# Shaping an antibody interface with a helix-turn-helix regulator

The starting design was an antibody Fv modelled against a helix-turn-helix transcriptional regulator from Alphaproteobacteria. All structures and binding outcomes here were computed, not measured.

Target sequence: MAKREIPSTKRILARNLRQLRLARGFSQDDLAAEAGLRQALISAIEVGTANPTLDSLDRVASALKIDLSILLDRAAR

Starting design: VH: QVQLQESGPGLVKPSQTLSLTCSFSGFSLDNPMVILGWIRQPSGKGLEWLAHINYEDRKHYNPSLKSRLTISKDTSKNQVSLKITSVTAADTAVYFCAHMEPVYAESTYWGQGTLVTVSS VL: DIQMTQSTSSLSASVGDRVTITCRASQSIAGDLNWYQQKPGKAVKLLIYYADGLASGVPSRFSGSGSGTDYTLTISSLQQEDFATYFCQQIYGATLTFGQGTKLEIK

The two are predicted to dock like this:
């Protein structure tokens, strides 16, 4: 059985944040303003280069009106 | 169990407005994870995304068709509707309703489709 | 708007063959791509989600790969029931565009 490549946490976060932000109709600037964060951090998360703090992720989840767990959830149900 | 059922007029004359309704069950459009969309397929041709709508009434349209499309929802009736104005023979297709969750993409479900023919 | 191109519109192969179908995006879509199977008279079926995730109930002979702009669907040992048309779809942006489809015909 070949090993499957499991996406990194940063890759999962990037994808989920982009999809949830777009679903809310937010630009990166809009989300940053709502979360009290810099747009550069939102951009770096969505590119997959950031290692954000839990506090930053809590602010993002609050701005998106979701549980933090959804930002980190893999696409299995 | 997600279920989607399209209904439409079957036959529409050119220049008229085509109206479609998707009745659904097994999910709610007040779920922030869900979008509901419309896709069409002319006979023997590919799939063309038309529009989708989410729980906050955010709407997205195919840019080449945007001026002719209107998507709307009625959450009390579990329905999503699509209107296409000024139809021509090019709008003859099978029209599908689809449930998607962009974050949870395995949760993707399609209706069986409804044929709409534009003919004079 | 993100355009998806499946350069091969039809493909013929024999049972047991390894088949590869390709899909190219006009910009990077970061693996946000689904593959679908459509058989005549049947509902459209999700095969692969997020470029390489195998959907529930789909045989393990199907696999997906790719990154950036270039994606592939592979059937490792073609079966007679795999006669169908295969579509890719990007789910990266707010528009949800499809490739043109590749019809797989069994010799």
């Amino acid at each position: 059985m070949a090993k499957r490549e499991i996406p990194s946490t940063k890759r999962i976060l990037a994808r989920n944040l982009r999809q949830l932000r777009l679903a809310r109709g937010f630009s990166q600037d809009d989300l940053a303003a709502e979360a009290g964060l810099r747009q550069a951090l939102i951009s770096a998360i969505e590119v997959g280069t950031a290692n954000p703090t839990l506090d930053s992720l809590d602010r993002v989840a609050s701005a998106l009106k979701i549980d933090l767990s959804i930002l980190l959830d893999r696409a299995a149900r | 169990q997600v279920q989607l059922q399209e209904s439409g007029p079957g036959l529409v004359k050119p220049s008229q407005t085509l109206s479609l309704t998707c009745s659904f069950s097994g999910f709610s459009l007040d779920n922030p994870m869900v979008i509901l969309g419309w896709i069409r397929q002319p006979s023997g041709k590919g799939l063309e995304w038309l529009a989708h709508i989410n729980y906050e009434d955010r709407k997205h349209y195919n840019p080449s068709l945007k001026s002719r499309l209107t998507i709307s929802k009625d959450t009390s009736k579990n329905q999503v509707s699509l209107k296409i104005t000024s139809v021509t023979a090019a709008d003859t297709a099978v029209y599908f309703c689809a449930h998607m969750e962009p974050v949870y993409a395995e949760s993707t479900y399609w209706g069986q489709g409804t044929l709409v023919t534009v003919s004079s | 708007d993100i355009q998806m191109t499946q350069s091969t519109s039809s493909l013929s192969a024999s049972v047991g063959d390894r088949v590869t179908i390709t899909c190219r995006a006009s910009q990077s879509i970061a693996g946000d791509l689904n593959w679908y199977q459509q058989k005549p008279g049947k509902a459209v079926k999700l095969l692969i989600y997020y470029a390489d995730g195998l959907a529930s109930g789909v045989p393990s002979r199907f696999s997906g790969s790719g990154s950036g702009t270039d994606y592939t669907l592979t059937i490792s040992s073609l079966q007679q029931e795999d006669f169908a048309t295969y579509f890719c779809q990007q789910i990266y942006g707010a528009t949800l565009t499809f490739g043109q489809g590749t019809k797989l015909e069994i010799k």

Numbering is sequential along each chain. H: and L: mark heavy- and light-chain residues, and target residues have no prefix.

H:Met33 and H:Val103 covered a largely hydrophobic patch around Leu20, while H:Pro102 and the L:Ile91 backbone met neighbouring Gln19. Around this centre, H:Glu56 paired with Arg24, L:Asp32 paired with Arg18, and H:Tyr104 hydrogen-bonded to Asp73. Each variant was made from, and compared with, the best design so far, called the baseline.

## CDR-H3 and its surroundings

H:Pro102Gln/H:Tyr104Glu scored far below the baseline. The proline had rested against Gln19, and the tyrosine against Asp73 and Ala75. The variant could not be placed reliably, but a glutamate near Asp73 might have introduced charge repulsion.

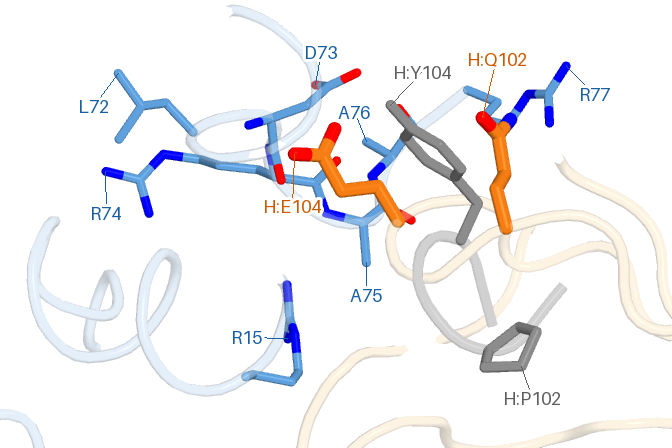
H:Pro102Gln/H:Tyr104Glu laid onto the baseline pose near Asp73 and Ala75, with old side chains gray, new ones orange and target residues blue. Here and below, any dashes link polar atoms that lie close in one sampled model; the discussion ignores those that don't recur across predictions.

H:Met33Ile/H:Glu101Asp/H:Val103Thr was predicted to be deleterious. The methionine had reached Leu20, Ile66 and Ile70, and the valine Asn16 and Leu20, whereas H:Glu101 had no lasting contact. No dependable pose emerged, though less reach at H:33 and a hydroxyl at H:103 could both have suited this nonpolar patch poorly.

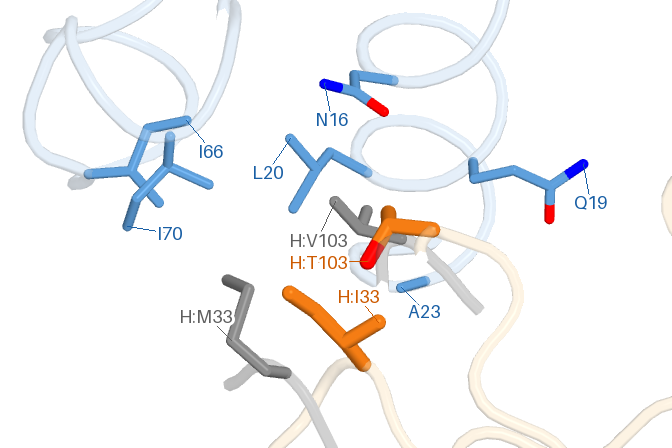
H:Met33Ile/H:Val103Thr with Asn16, Leu20, Ile66 and Ile70.

With H:Tyr104Trp/L:Tyr50Gln/L:Gly93Tyr, the modelled interaction got weaker. The changes replaced the tyrosine bonded to Asp73, removed a ring lying against Arg15 and Ala75, and added bulk where glycine had grazed Leu22. The new geometry was uncertain, leaving both lost packing and crowding plausible.

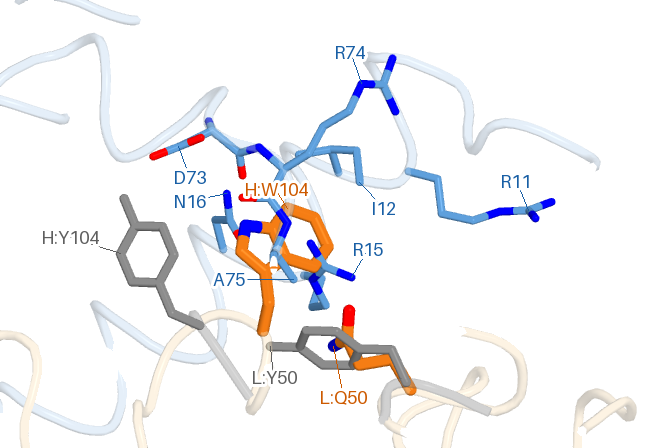
H:Tyr104Trp/L:Tyr50Gln overlaid on the baseline pose, with Arg15, Asp73 and Ala75.

L:Tyr49His/L:Tyr50Arg scored below the baseline. Framework residue L:Tyr49 had only brushed Ala75, while L:Tyr50 had lain against both Ala75 and Arg15. Aromatic rings pack well on arginine, whereas another positive charge might repel it, although no trustworthy pose was available to check this.

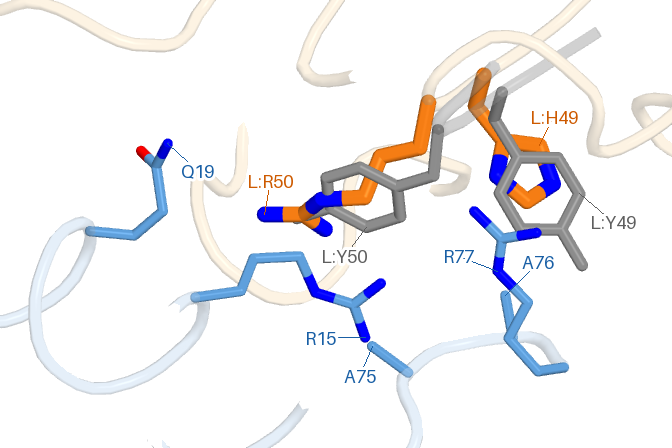
L:Tyr49His/L:Tyr50Arg beside Arg15, Gln19 and Ala75.

H:Arg58Glu/L:Asp32Tyr was predicted to be strongly deleterious. It reversed a charge at the edge of Ala23, Arg24 and Gly25 and removed the acidic partner of Arg18. With the complex poorly defined, neither change could be singled out.

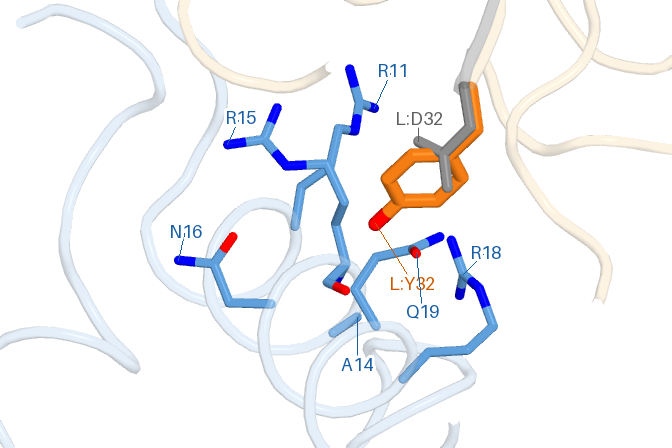
L:Asp32Tyr placed on the baseline pose near Arg15, Arg18 and Gln19.

H:Glu56Trp/H:Glu101Gln/H:Tyr104Lys scored about level with the baseline and was not kept. Tryptophan gave up the Arg24 salt bridge but lay against Ala23 and Arg24, lysine formed a salt bridge with Asp73, and H:101 still had no steady partner. The pose shifted, bringing H:Glu106 onto Ala75 and Ala76 and drawing H:Met33 off Leu20. Gains and losses may have cancelled.

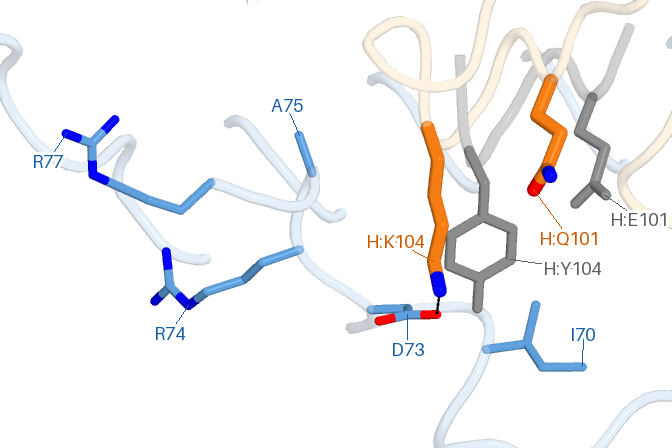
H:Glu101Gln/H:Tyr104Lys with Ile70, Asp73 and Ala75.

H:Glu101Ser/H:Ala105Pro was predicted to be neutral, so the starting design remained the baseline. Neither position engaged the target consistently before or after, which probably explained the tolerance. A new contact between L:Tyr49 and Ala76 brought no evident advantage.

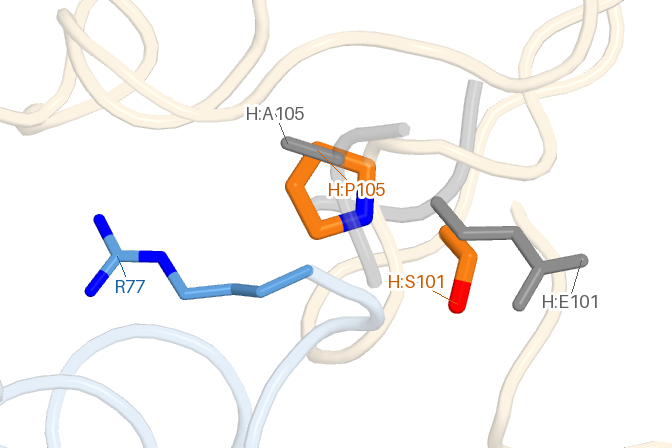
H:Glu101Ser/H:Ala105Pro shown with Arg77.

## The helix around Gln19 and Leu20

H:Val103Ile/L:Ile91Thr scored above the baseline, and both changes were carried forward. Isoleucine, one carbon larger than valine, kept Asn16 and Leu20 and also reached Ile70. L:Thr91 preserved the hydrogen bond to Gln19, which came from its backbone. Fuller coverage of the hydrophobic patch was the likelier cause, but the changes were not tested separately.

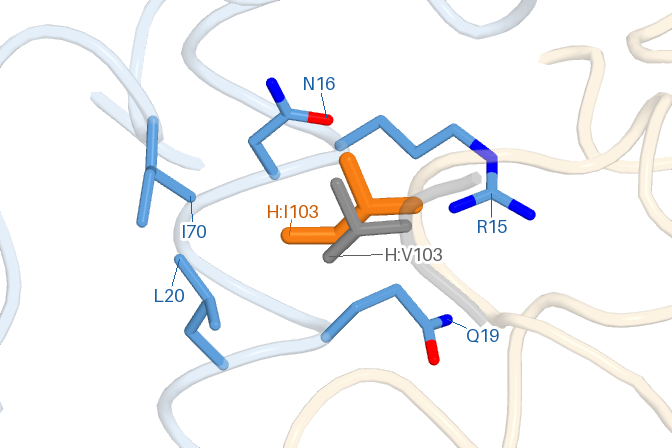
H:Val103Ile among Asn16, Gln19, Leu20 and Ile70.

With H:Pro102Phe/L:Gly53Asn/L:Thr91Ile, the modelled interaction got stronger, and this variant became the baseline. Phenylalanine spanned Gln19 and Ala23, where proline had met only Gln19. L:Asn53 merely grazed Ala76, as the restored L:Ile91 did Gln19.

Hydrogen bonds appeared from the H:Ile103 backbone and L:Tyr50 to Gln19, and from L:Tyr92 to Arg18. Meanwhile, the L:Asp32 salt bridge and light-chain packing on Ala75 were lost. A closer fit around Gln19 may have outweighed those losses.

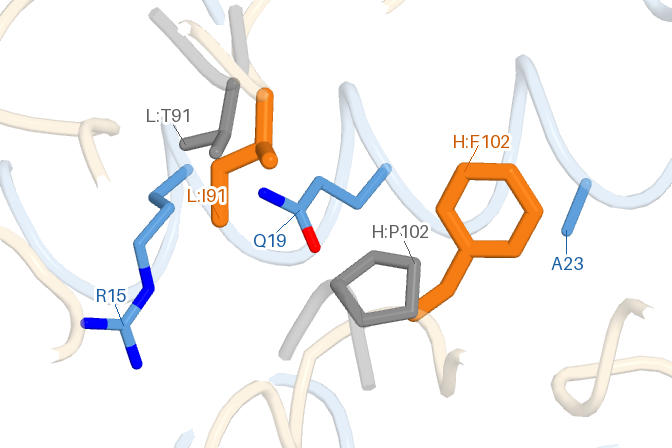
H:Pro102Phe/L:Thr91Ile with Arg15, Gln19 and Ala23.

H:Arg58Lys/H:Phe102Pro scored far below this baseline. Lysine kept the contact with Gly25 and added Arg24, but proline fell short of Ala23, and the newly gained hydrogen bonds to Gln19 disappeared. The L:Asp32 salt bridge returned without making up the difference. This pattern suggested that the phenylalanine mattered, although the lysine could have contributed to the drop.

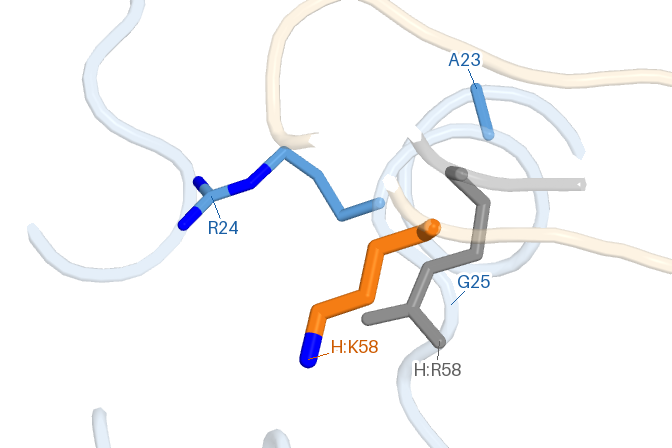
H:Arg58Lys next to Ala23, Arg24 and Gly25.

## The flanks at Arg18 and Arg24

H:Glu56Gln/L:Tyr92Thr was predicted to be deleterious. Uncharged glutamine lost both the salt bridge and the packing with Arg24. Threonine only skimmed Arg18 and Leu22, whereas tyrosine had lain along Arg18 and hydrogen-bonded to it. A looser hold on either arginine could have been responsible, even though L:Asp32 again paired with Arg18.

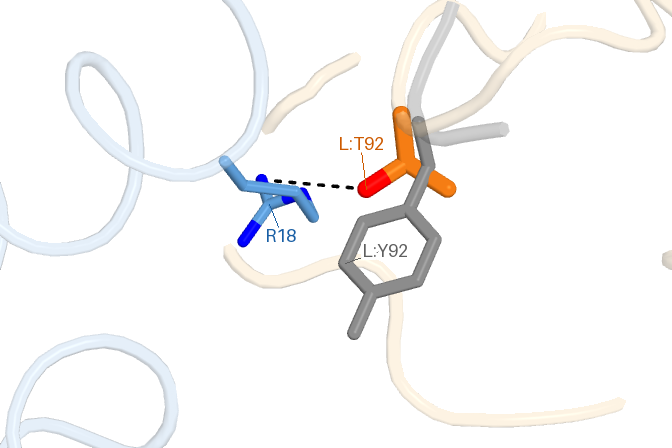
L:Tyr92Thr beside Arg18.

The modelled interaction of H:Asn54Pro/L:Leu54Tyr/L:Ala94Val was much weaker than the baseline's. Proline touched Arg24 but could not replace the asparagine's hydrogen bond to the Ala23 backbone. L:Val94 settled against Leu22, and L:54 remained without a steady contact.

H:Ile35 and H:Arg58 gained packing, yet the hydrogen bonds from H:Ile103 to Gln19 and from L:Tyr92 to Arg18 vanished. The extra packing apparently did not compensate, and proline may also have distorted CDR-H2.

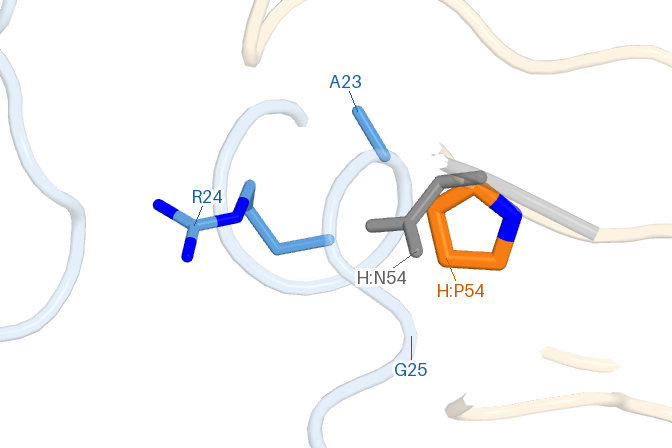
H:Asn54Pro near Ala23, Arg24 and Gly25, with the baseline antibody laid onto the variant's pose.

H:Arg58Tyr/H:Phe102Ser scored far below the baseline. Arginine had contacted Gly25, and phenylalanine had covered Gln19 and Ala23, a span that small serine would struggle to match. The pose was unresolved. The outcome again fitted a preference for bulk at H:102, but H:Arg58 had again changed alongside it.

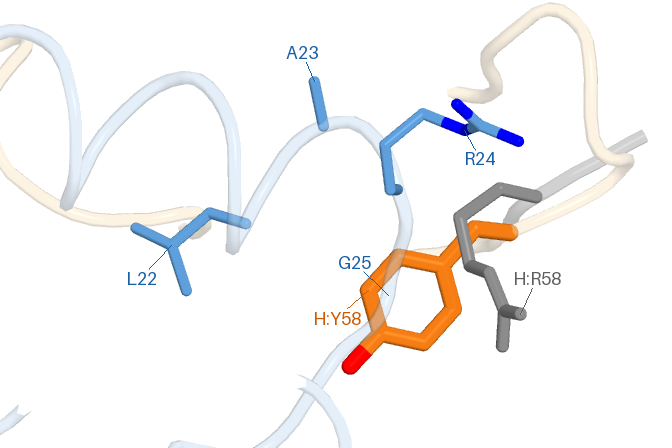
H:Arg58Tyr superimposed on the baseline pose, with Ala23, Arg24 and Gly25.

H:Arg58Gln/L:Tyr92Trp weakened the modelled interaction. Glutamine kept Gly25 and added Arg24, while tryptophan stayed against Arg18, now hydrogen-bonding through its backbone. These similar contacts did not clearly explain the decline, though the missing positive charge or tyrosine hydroxyl may have mattered.

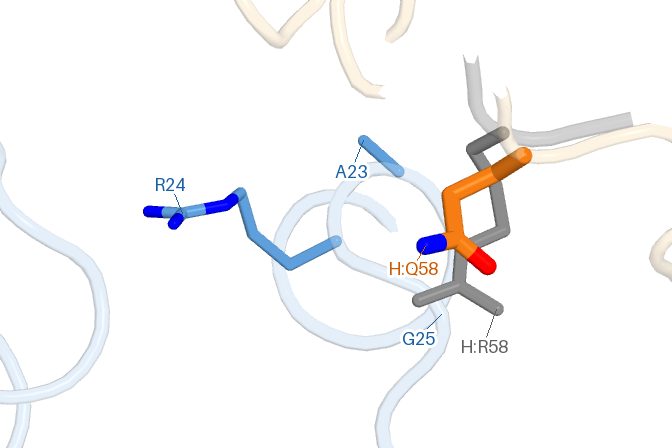
H:Arg58Gln with Ala23, Arg24 and Gly25.

## The Leu20 patch and CDR-L1

H:Ile103Pro/L:Ala30Tyr was predicted to be beneficial and became the baseline. Proline, which has no backbone NH, lost the hydrogen bond to Gln19 but nestled against Asn16, Leu20, Ile70 and Ala75. Tyrosine reached Arg11 from a position where alanine had made no steady contact.

Elsewhere, H:Pro32 met Lys65, H:Ile35 met Ala23, and H:Asn54 bonded to the Arg24 backbone. H:Glu56 lost its packing on Arg24, H:Phe102 its contact with Ala23, and L:Tyr92 a hydrogen bond to Arg18. A stiffer CDR-H3, the new aromatic contact, or both could have produced the gain.

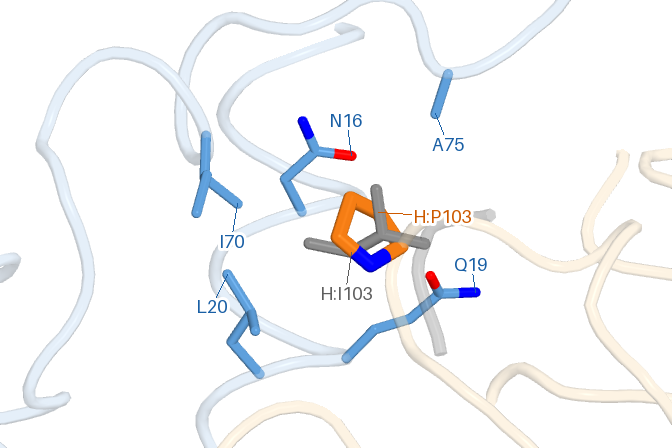
H:Ile103Pro among Asn16, Gln19, Leu20, Ile70 and Ala75.

## The interface as a whole

The best design overall carried H:Pro102Phe/H:Val103Pro/L:Ala30Tyr/L:Gly53Asn and scored far above the start, with a confidently predicted interface.

Final design: VH: QVQLQESGPGLVKPSQTLSLTCSFSGFSLDNPMVILGWIRQPSGKGLEWLAHINYEDRKHYNPSLKSRLTISKDTSKNQVSLKITSVTAADTAVYFCAHMEFPYAESTYWGQGTLVTVSS VL: DIQMTQSTSSLSASVGDRVTITCRASQSIYGDLNWYQQKPGKAVKLLIYYADNLASGVPSRFSGSGSGTDYTLTISSLQQEDFATYFCQQIYGATLTFGQGTKLEIK

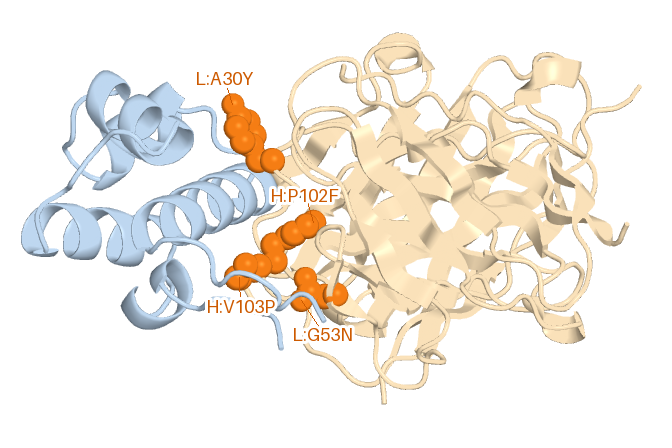
The whole final complex, with the target pale blue, the antibody pale orange and side chains that differ from the start as orange spheres.

The predictions favored a nonpolar centre: H:Met33 and H:Pro103 over Leu20 and Ile70, and a large aromatic side chain at H:102 against Gln19. That glutamine also hydrogen-bonded to L:Tyr50 and the L:Ile91 backbone. Tyrosines at L:30, L:50 and L:92 suited Arg11, Arg15 and Arg18, respectively.

At the rim, the predictions favored polar partners. In the final model, H:Asn54 bonded to the Ala23 and Arg24 backbone, H:Glu56 paired with Arg24 and Lys65, and H:Arg58 paired with Asp30. H:Tyr104 bonded to Asp73, where lysine was tolerated in one combination, and L:Asp52 and L:Asn53 engaged Arg4.

Because every variant combined changes, these preferences remain inferences. The predictions argued against small or polar residues at H:102, an acid facing Asp73, a positive charge facing Arg15, proline at H:54, and replacing H:Arg58, L:Tyr50 or L:Tyr92.